Engineer: The target is a putative ATP-dependent zinc protease domain-containing protein from Algoriphagus.

Target sequence: MEKKIIGRKEKISIPEFDLKLAWAKVDTGAYTSSIHAENIQVVEKEGKKVLCFQVLMPDHKSYTGKTLEFEKFREKRVKNSFGQAESRYLIEITFKFAGEEYPAEFTLSDRSSMRNAILLGRKILRNRFLVDVSGFNLAKIYRKKETKV

Starting minibinder: VSEKERNRRIFRREIRRLRREMRRLRRRGRASEEELMEVLDMFLEIAEDDDLDEDEYGDIEELYEEVAEFFREMRADRWERRLRRYMREFRRRQ

The two are predicted to dock like this:
């Protein structure tokens, strides 16, 4: 079985976030993928809890400033290095990458750097890709050609 | 402000960021392996823009020479070779 080969940084798309070919770091040390988000809050609308946030940060190349709303989300408790409990929200999105499209889970994080605001963990990659840690933007060869218009 | 103008502004900003990082490391006089990789990756992200125009291709060639000289000054021969290999492939795509 041949798996597609990807590098340490790759471009991904997430339609729900209006992200098209945004840089993401492949982080094999993490299980769950993450994206930096700001103004993360849960509001009540029509008797239901709705998760609201903006992805990325204003200085990021792919920032739109759009407030995103998700009715379906989970809260995942984690501990920081000081043993204090923290909550992070987990959502499911449409992941478009390397000529493939499938549902995937992302946590919302608010401590990622601008350059590594999108991290791809092992769960989103397993059984689909091999990682060449010296590679960069290798997955571009698997994308359907948009420039042939 | 058109999308094209916005993209040019972002492109120039990213180049300024890379130049600023190289100046910072030069003044310090040393760079870790991780910092050298970050400099390379900053360049690669700029060069792997999907919507480069002719002027921007020229800017990338100039930036390449600057980054190559930075790696030489930092005695980072391995990183300079990786950059040079990338540029050979980049030029073939033109």
């Amino acid at each position: 079985m041949e798996k597609k080969i990807i590098g340490r940084k790759e471009k991904i798309s997430i339609p729900e976030f209006d992200l098209k070919l945004a840089w993401a770091k492949v982080d094999t040390g993490a299980y769950t993928s993450s994206i930096h988000a700001e103004n993360i809050q849960v509001v009540e609308k029509e008797g239901k809890k709705v998760l609201c946030f903006q992805v990325l940060m204003p200085d990021h190349k792919s920032y739109t400033g759009k407030t995103l709303e998700f009715e379906k989300f989970r809260e995942k408790r984690v501990k920081n290095s000081f043993g204090q409990a923290e909550s992070r929200y987990l959502i499911e999105i449409t992941f478009k990458f390397a000529g493939e499209e499938y549902p995937a889970e992302f946590t919302l994080s608010d401590r990622s750097s601008m350059r590594n605001a999108i991290l791809l963990g092992r769960k989103i990659l397993r059984n689909r890709f091999l990682v060449d840690v010296s590679g960069f933007n290798l997955a571009k060869i698997y994308r359907k050609k948009e420039t042939k218009v | 402000v058109s999308e094209k103008e916005r993209n040019r502004r972002i492109f120039r900003r990213e180049i300024r960021r890379l130049r600023r990082e190289m100046r910072r490391l030069r003044r310090r006089g040393r760079a870790s392996e991780e910092e050298l990789m970050e400099v390379l990756d900053m360049f690669l992200e700029i060069a792997e823009d999907d919507d480069l125009d002719e002027d921007e291709y020229g800017d990338i060639e100039e930036l390449y020479e600057e980054v190559a000289e930075f790696f030489r000054e930092m005695r980072a021969d391995r990183w300079e070779r990786r950059l040079r290999r990338y540029m050979r492939e980049f030029r073939r795509r033109q």

All structures and binding effects here are computed estimates, untested by experiment.

If the binder acquires I10R and R82E, which way would binding move?

Analyst: Upward, most likely. Position 10, in helix 1, rests against target K61 either way. In helix 4, R82E replaces a positive charge near target R8 with an acid that only grazes it, plausibly easing repulsion, though binder R13 loses its hydrogen bond to target D59's backbone. Neither substitution can be credited alone, and both enter the working design.

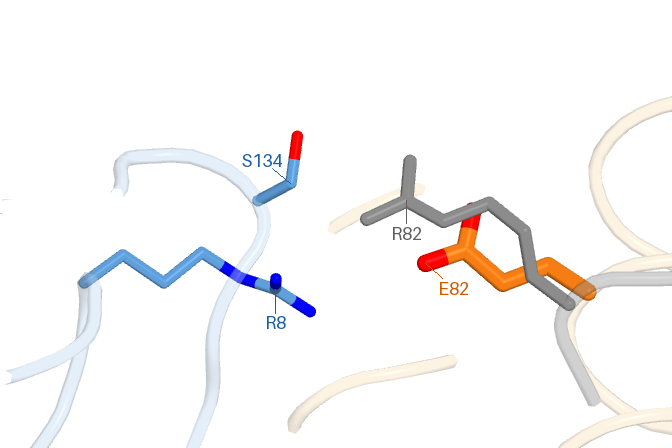
R82E near target R8 and S134, with the old side chain gray, the new one orange and target residues blue. The close-ups each come from a single predicted structure, whose polar contacts are dashed; the discussion ignores those that don't recur across predictions.

Engineer: After L40I, how well does it bind?

Analyst: Probably about as well as before. Both side chains only brush target R8 from helix 2, so the altered branching seems to matter little. The working design keeps L40.

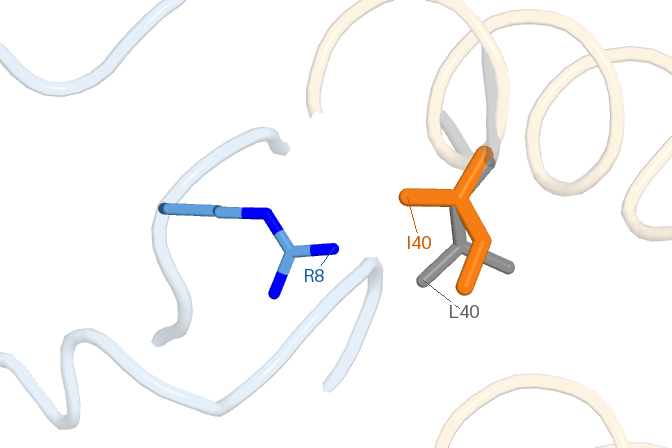
L40I beside target R8.

Engineer: Does the mutant with E45F and D49T outperform the working design?

Analyst: No, it is predicted to fall far short. Binder E45, in helix 2, forms salt bridges with target K9 and R115 and lies against W23 and F136, while loop residue D49 only skims target K11 and K61. The mutant cannot be placed reliably, so its contacts are unknown, but neither replacement can form a salt bridge.

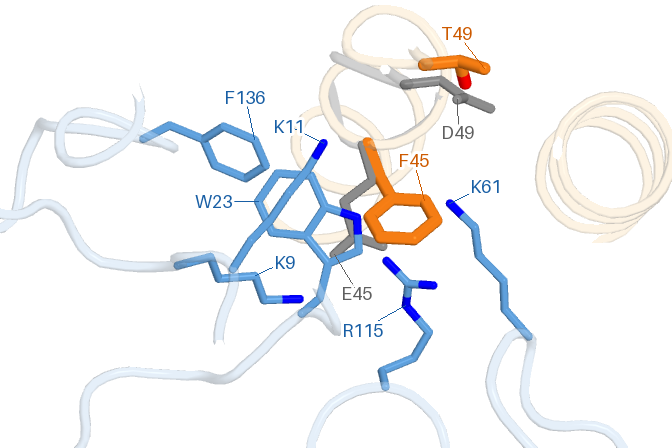
E45F and D49T overlaid on the earlier pose, with target K9, K11, W23, K61, R115 and F136.

Engineer: Is the mutant with L40F and E48I a stronger binder?

Analyst: No, it is predicted to be much weaker. F40 still only brushes target R8. In helix 2, I48 keeps the backbone hydrogen bond to target K11 and touches W23, F136 and N137, but lacks glutamate's hydrogen bond to N137 and salt bridge with K140. Binder D50 also loses its bridge to K11, and E45 its contact with F136. The polar losses may be responsible, though L40F could contribute.

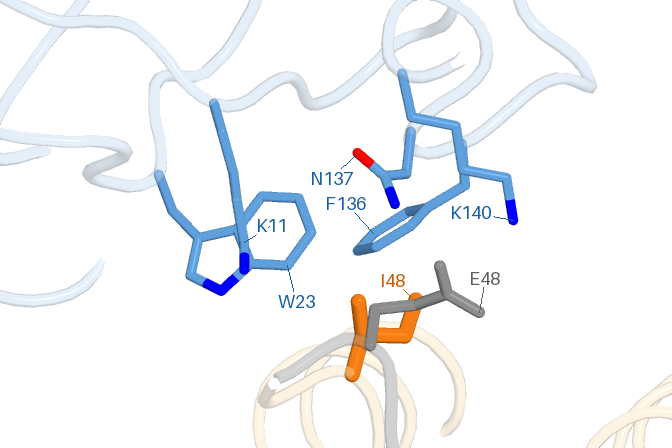
E48I among target K11, W23, F136, N137 and K140.

Engineer: Where would E45Q alone take binding?

Analyst: Most likely down. Glutamine preserves the contacts with target W23 and F136 but loses the bridges to K9 and R115, and a new bridge from binder D41 to K9 apparently cannot compensate. With shape nearly unchanged, this points to the charge at 45.

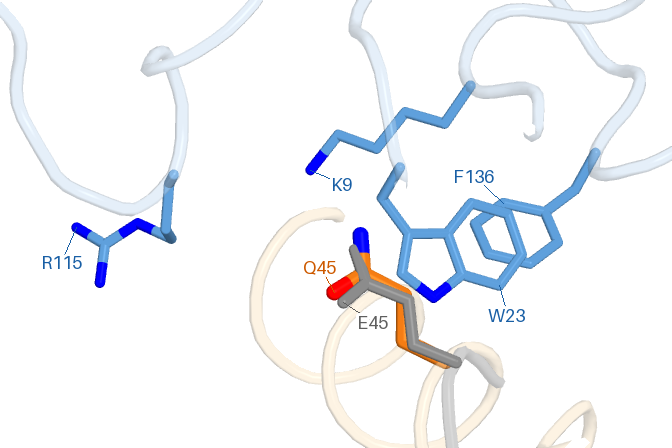
E45Q with target K9, W23, R115 and F136.

Engineer: How well does it bind after E14K and E45L?

Analyst: Probably far less well, and no dependable binding arrangement emerges. Leucine again removes the charge at 45. Binder E14, in helix 1, has only a glancing contact with target K61, but a lysine there might add repulsion.

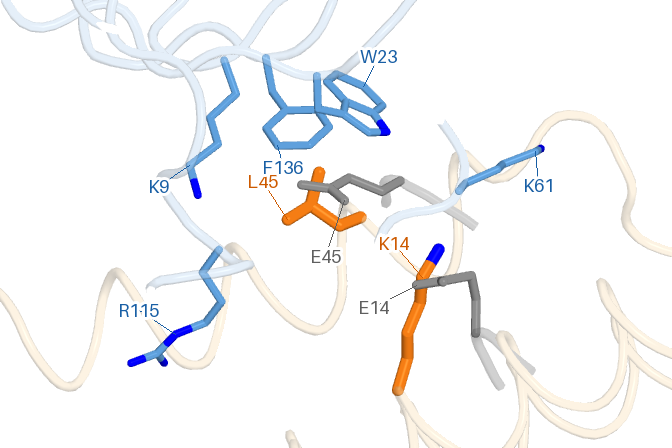
E45L and E14K with target K9, W23, K61, R115 and F136.

Engineer: Would it be fair to say R93A outperforms the working design?

Analyst: No, predicted binding is on par. Binder R93, in helix 4, sits near the likewise positive target K140, while alanine makes no lasting contact. That repulsion seems to cost little, and R93 stays.

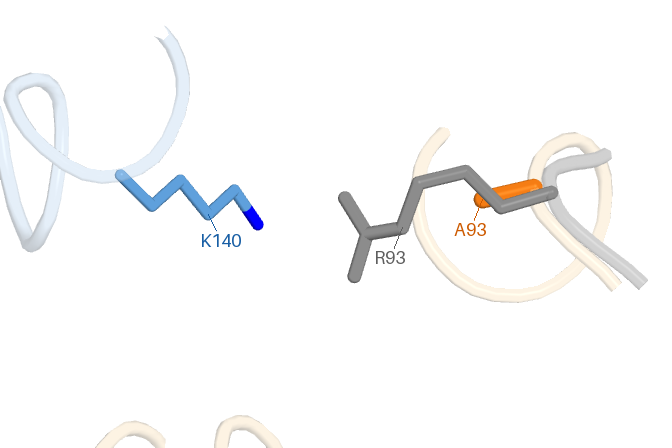
R93A near target K140.

Engineer: Do E38Q and L44A make a stronger binder?

Analyst: No, a much weaker one is expected. In helix 2, binder E38 bridges to target K9 and R115, and L44 leans against target F136. The substitutions remove a charge and most of a hydrophobic side chain, but the mutant's placement is too uncertain to show which matters.

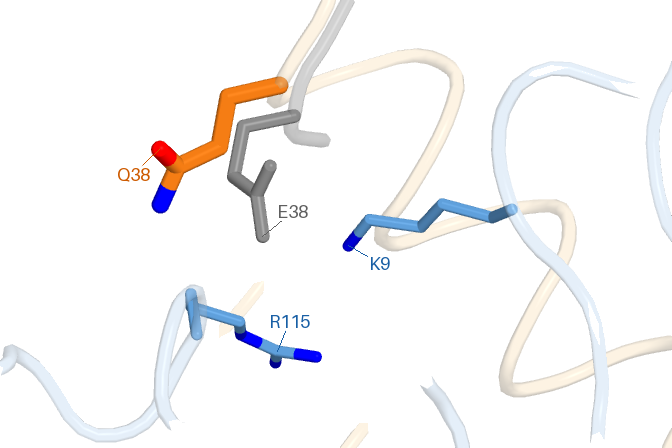
E38Q with target K9 and R115.

Engineer: Suppose the working design acquires L44N. Which way does binding go?

Analyst: Sharply downward, most likely. Asparagine still touches target F136, but a polar amide is probably a poor substitute for leucine against that ring, and it also favors helices less. Binder R17 loses contact with target M114 as well.

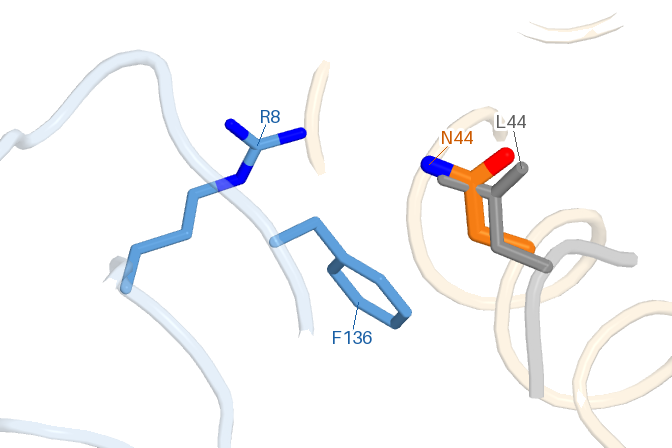
L44N beside target R8 and F136.

Engineer: After E14V and E45Q, how well does it bind?

Analyst: Probably far less well. Q45 shows the same contacts as before, with binder D41 again reaching target K9. V14 has no persistent target contact, and binder R17 and E38 lose their links to target M114 and R115, respectively. The drop exceeds that of E45Q alone, suggesting E14V adds harm.

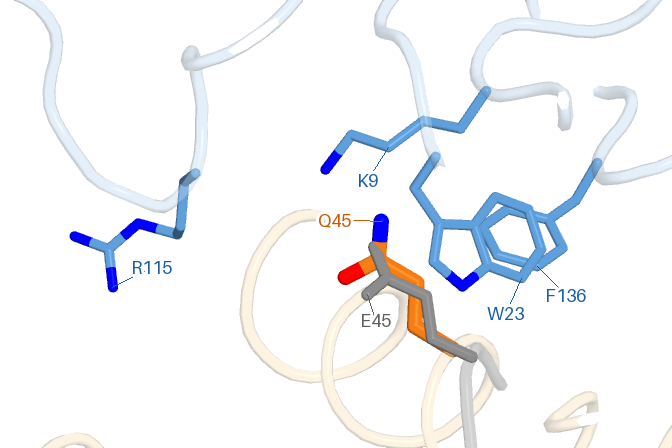
E45Q with target K9, W23, R115 and F136.

Engineer: Does the mutant with E48T and D50E outperform the working design?

Analyst: No, it is predicted to underperform. In the binder's loop, E50 retains the bridge to target K11 and adds one to R143. The short T48, however, loses the bonds to target K11, N137 and K140, and binder R17 leaves target M114. The losses at 48 may outweigh the new bridge, though neither substitution is isolated.

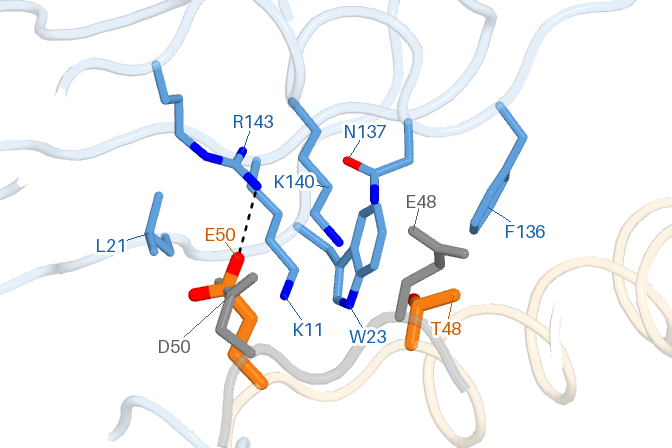
E48T and D50E with target K11, W23, F136, N137, K140 and R143.

Engineer: Is the mutant with L44M and R93K stronger?

Analyst: No, it is predicted to be weaker. M44 still meets target F136, and K93 still puts positive charge near target K140, so the contacts don't explain the decline. Since R93A is tolerated, a poorer fit for flexible methionine is a reasonable guess.

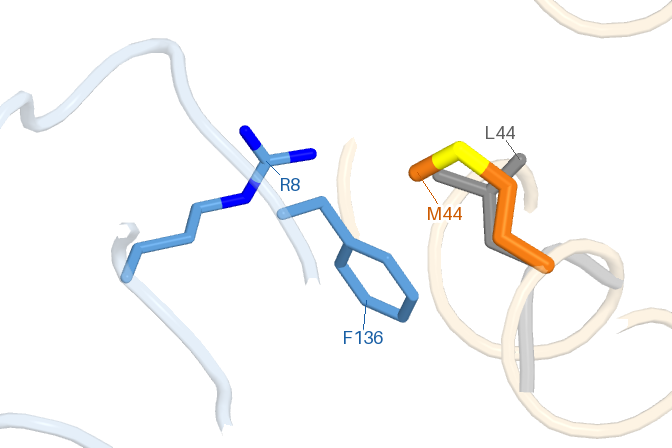
L44M beside target R8 and F136.

Engineer: With R17N and D50Y, which direction would binding move?

Analyst: Most likely far downward. Binder R17, in helix 1, hydrogen-bonds to target D59's backbone and touches M114, whereas the shorter asparagine holds neither. Y50 gives up the bridge to target K11 and only grazes K61. Binder D49 picks up target K11 and W23 as E48 loses them, and E38 trades target R115 for N116. This rearrangement apparently fails to cover the losses.

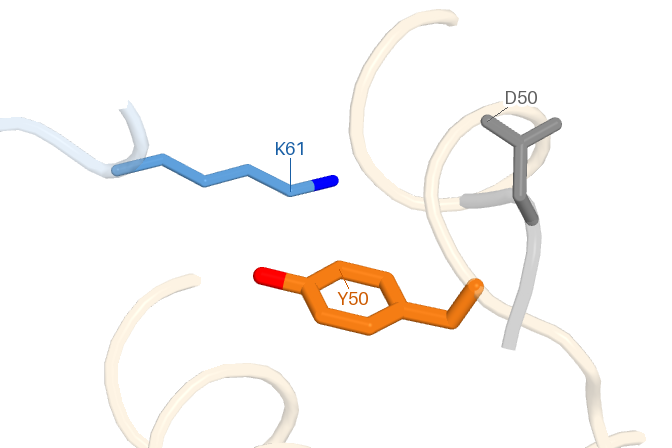
D50Y near target K61, with the earlier binder overlaid on the new pose.

Engineer: How well does it bind after E38V and E48D?

Analyst: Probably much less well. V38 loses the bridges to target K9 and R115. D48 keeps its charge and contact with target W23, but bridges to K11 and no longer bonds with N137 or K140, while binder D50 loses K11. Length may therefore matter at 48, although E38V clouds the comparison.

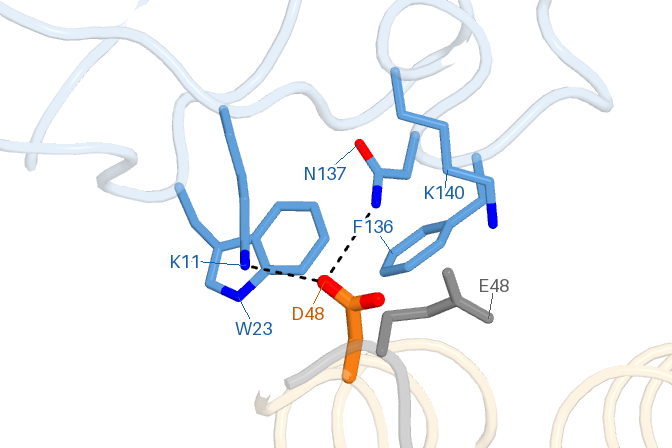
E48D among target K11, W23, F136, N137 and K140.

Engineer: Is it correct that R10E outperforms the working design?

Analyst: No, it is predicted to underperform by a wide margin. Both side chains lie against target K61, where an acid might seem attractive, yet no salt bridge appears. The contacts leave this result unexplained.

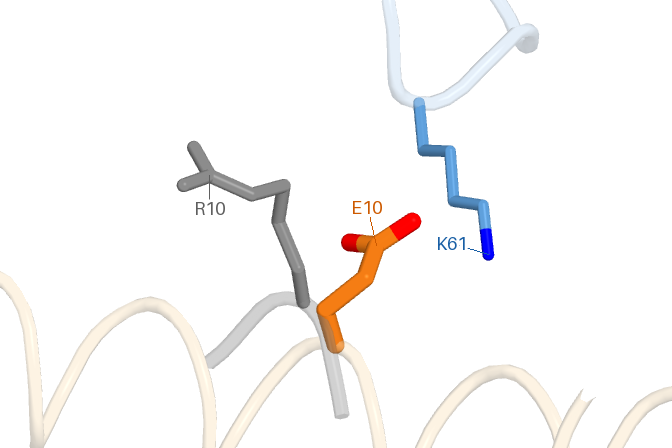
R10E beside target K61.

Engineer: Is the E38D mutant a stronger binder?

Analyst: No, it probably binds about as well. The shorter acid loses the bridges to target K9 and R115, keeping only a faint touch on R115. Those bridges thus appear dispensable, though negative charge nearby may still help. E38 stays.

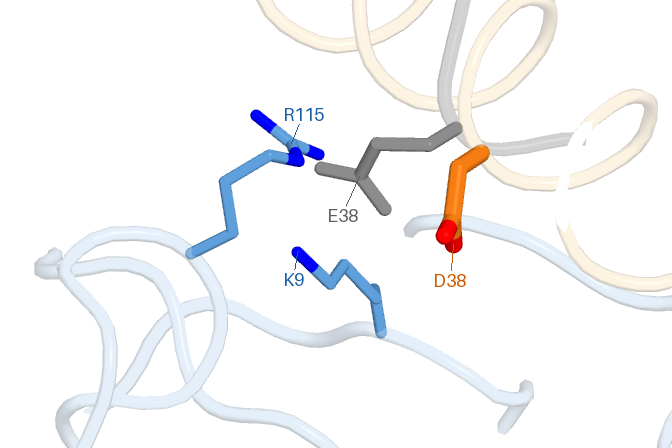
E38D with target K9 and R115.

Engineer: If the working design takes on D41Q, where does binding go?

Analyst: Steeply down, most likely. Binder D41, in helix 2, forms a salt bridge with target R8 and nestles against R8 and F136. The mutant has no trustworthy placement, but glutamine is neutral and longer, so lost charge or crowding could be responsible.

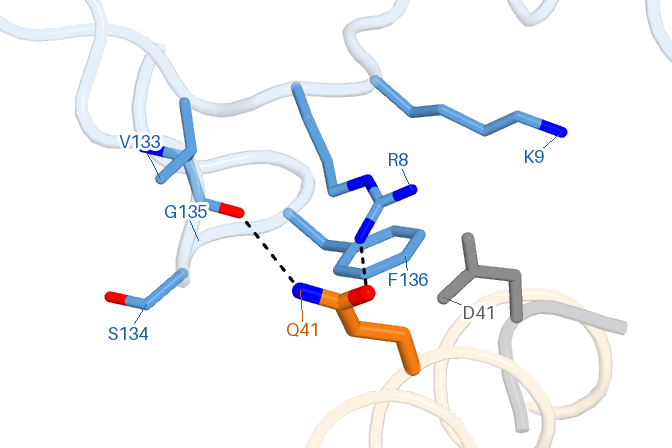
D41Q with target R8, K9, S134 and F136.

Engineer: After R17K, how well does it bind?

Analyst: Probably better than before. Lysine keeps the hydrogen bond to target D59's backbone and, in place of touching M114, settles against D59 and forms a salt bridge with it. Binder E38 also gains a hydrogen bond to target N116. Lysine's compact charged tip may suit D59 better, and R17K joins the working design.

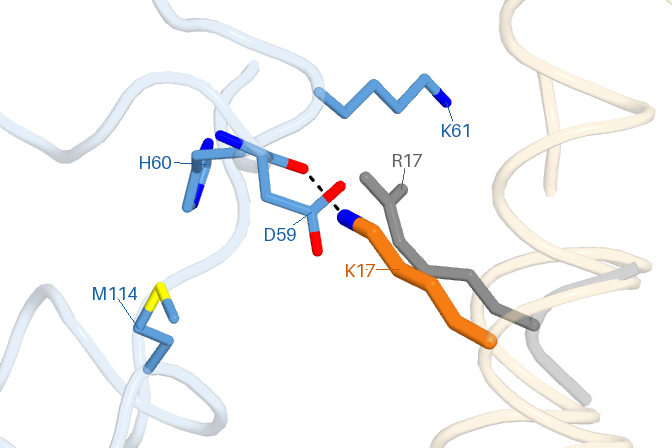
R17K with target D59, H60, K61 and M114.

Engineer: Which design comes out best overall?

Analyst: The one carrying I10R, R17K and R82E, which has a confidently modeled interface and is predicted to bind better than the start.

Final sequence: VSEKERNRRRFRREIRKLRREMRRLRRRGRASEEELMEVLDMFLEIAEDDDLDEDEYGDIEELYEEVAEFFREMRADRWERELRRYMREFRRRQ

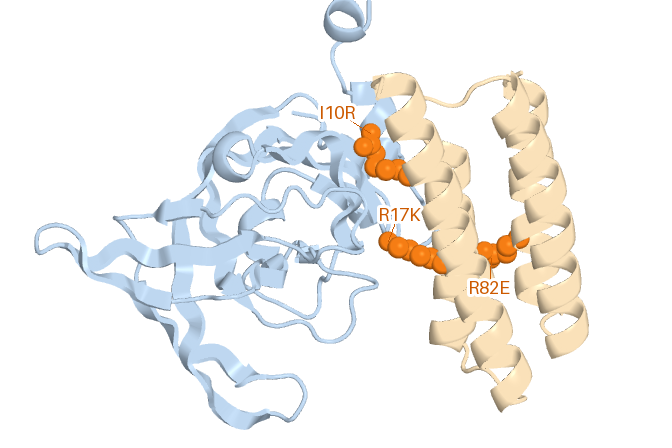
The final complex, with the target pale blue, the binder pale orange and the changed side chains as orange spheres.

Engineer: What does this target want from a binder?

Analyst: The predictions favor an acidic helix 2 facing the target's positive charges and aromatic rings. Binder D41 pairs with target R8 and K9, E45 reaches K9 while lying against W23 and F136, and E48 spans K11, N137 and K140. Between them, binder L44 supplies a hydrophobic partner for F136. In the loop, binder D49 and D50 meet target K61 and K11, although neither is changed alone.

In helix 1, the predictions favor lysine at 17 for target D59, with R10 and probably E14 beside target K61. An acid at 82, near target R8, may help, but it arrives only alongside I10R. Binder positions 38, 40 and 93 tolerate aspartate, isoleucine and alanine, respectively, with no predicted gain.

The changes to avoid, on these predictions, are neutralizing binder 41 or 45, making 44 polar, putting glutamate at 10, and probably shortening 48 or making it hydrophobic.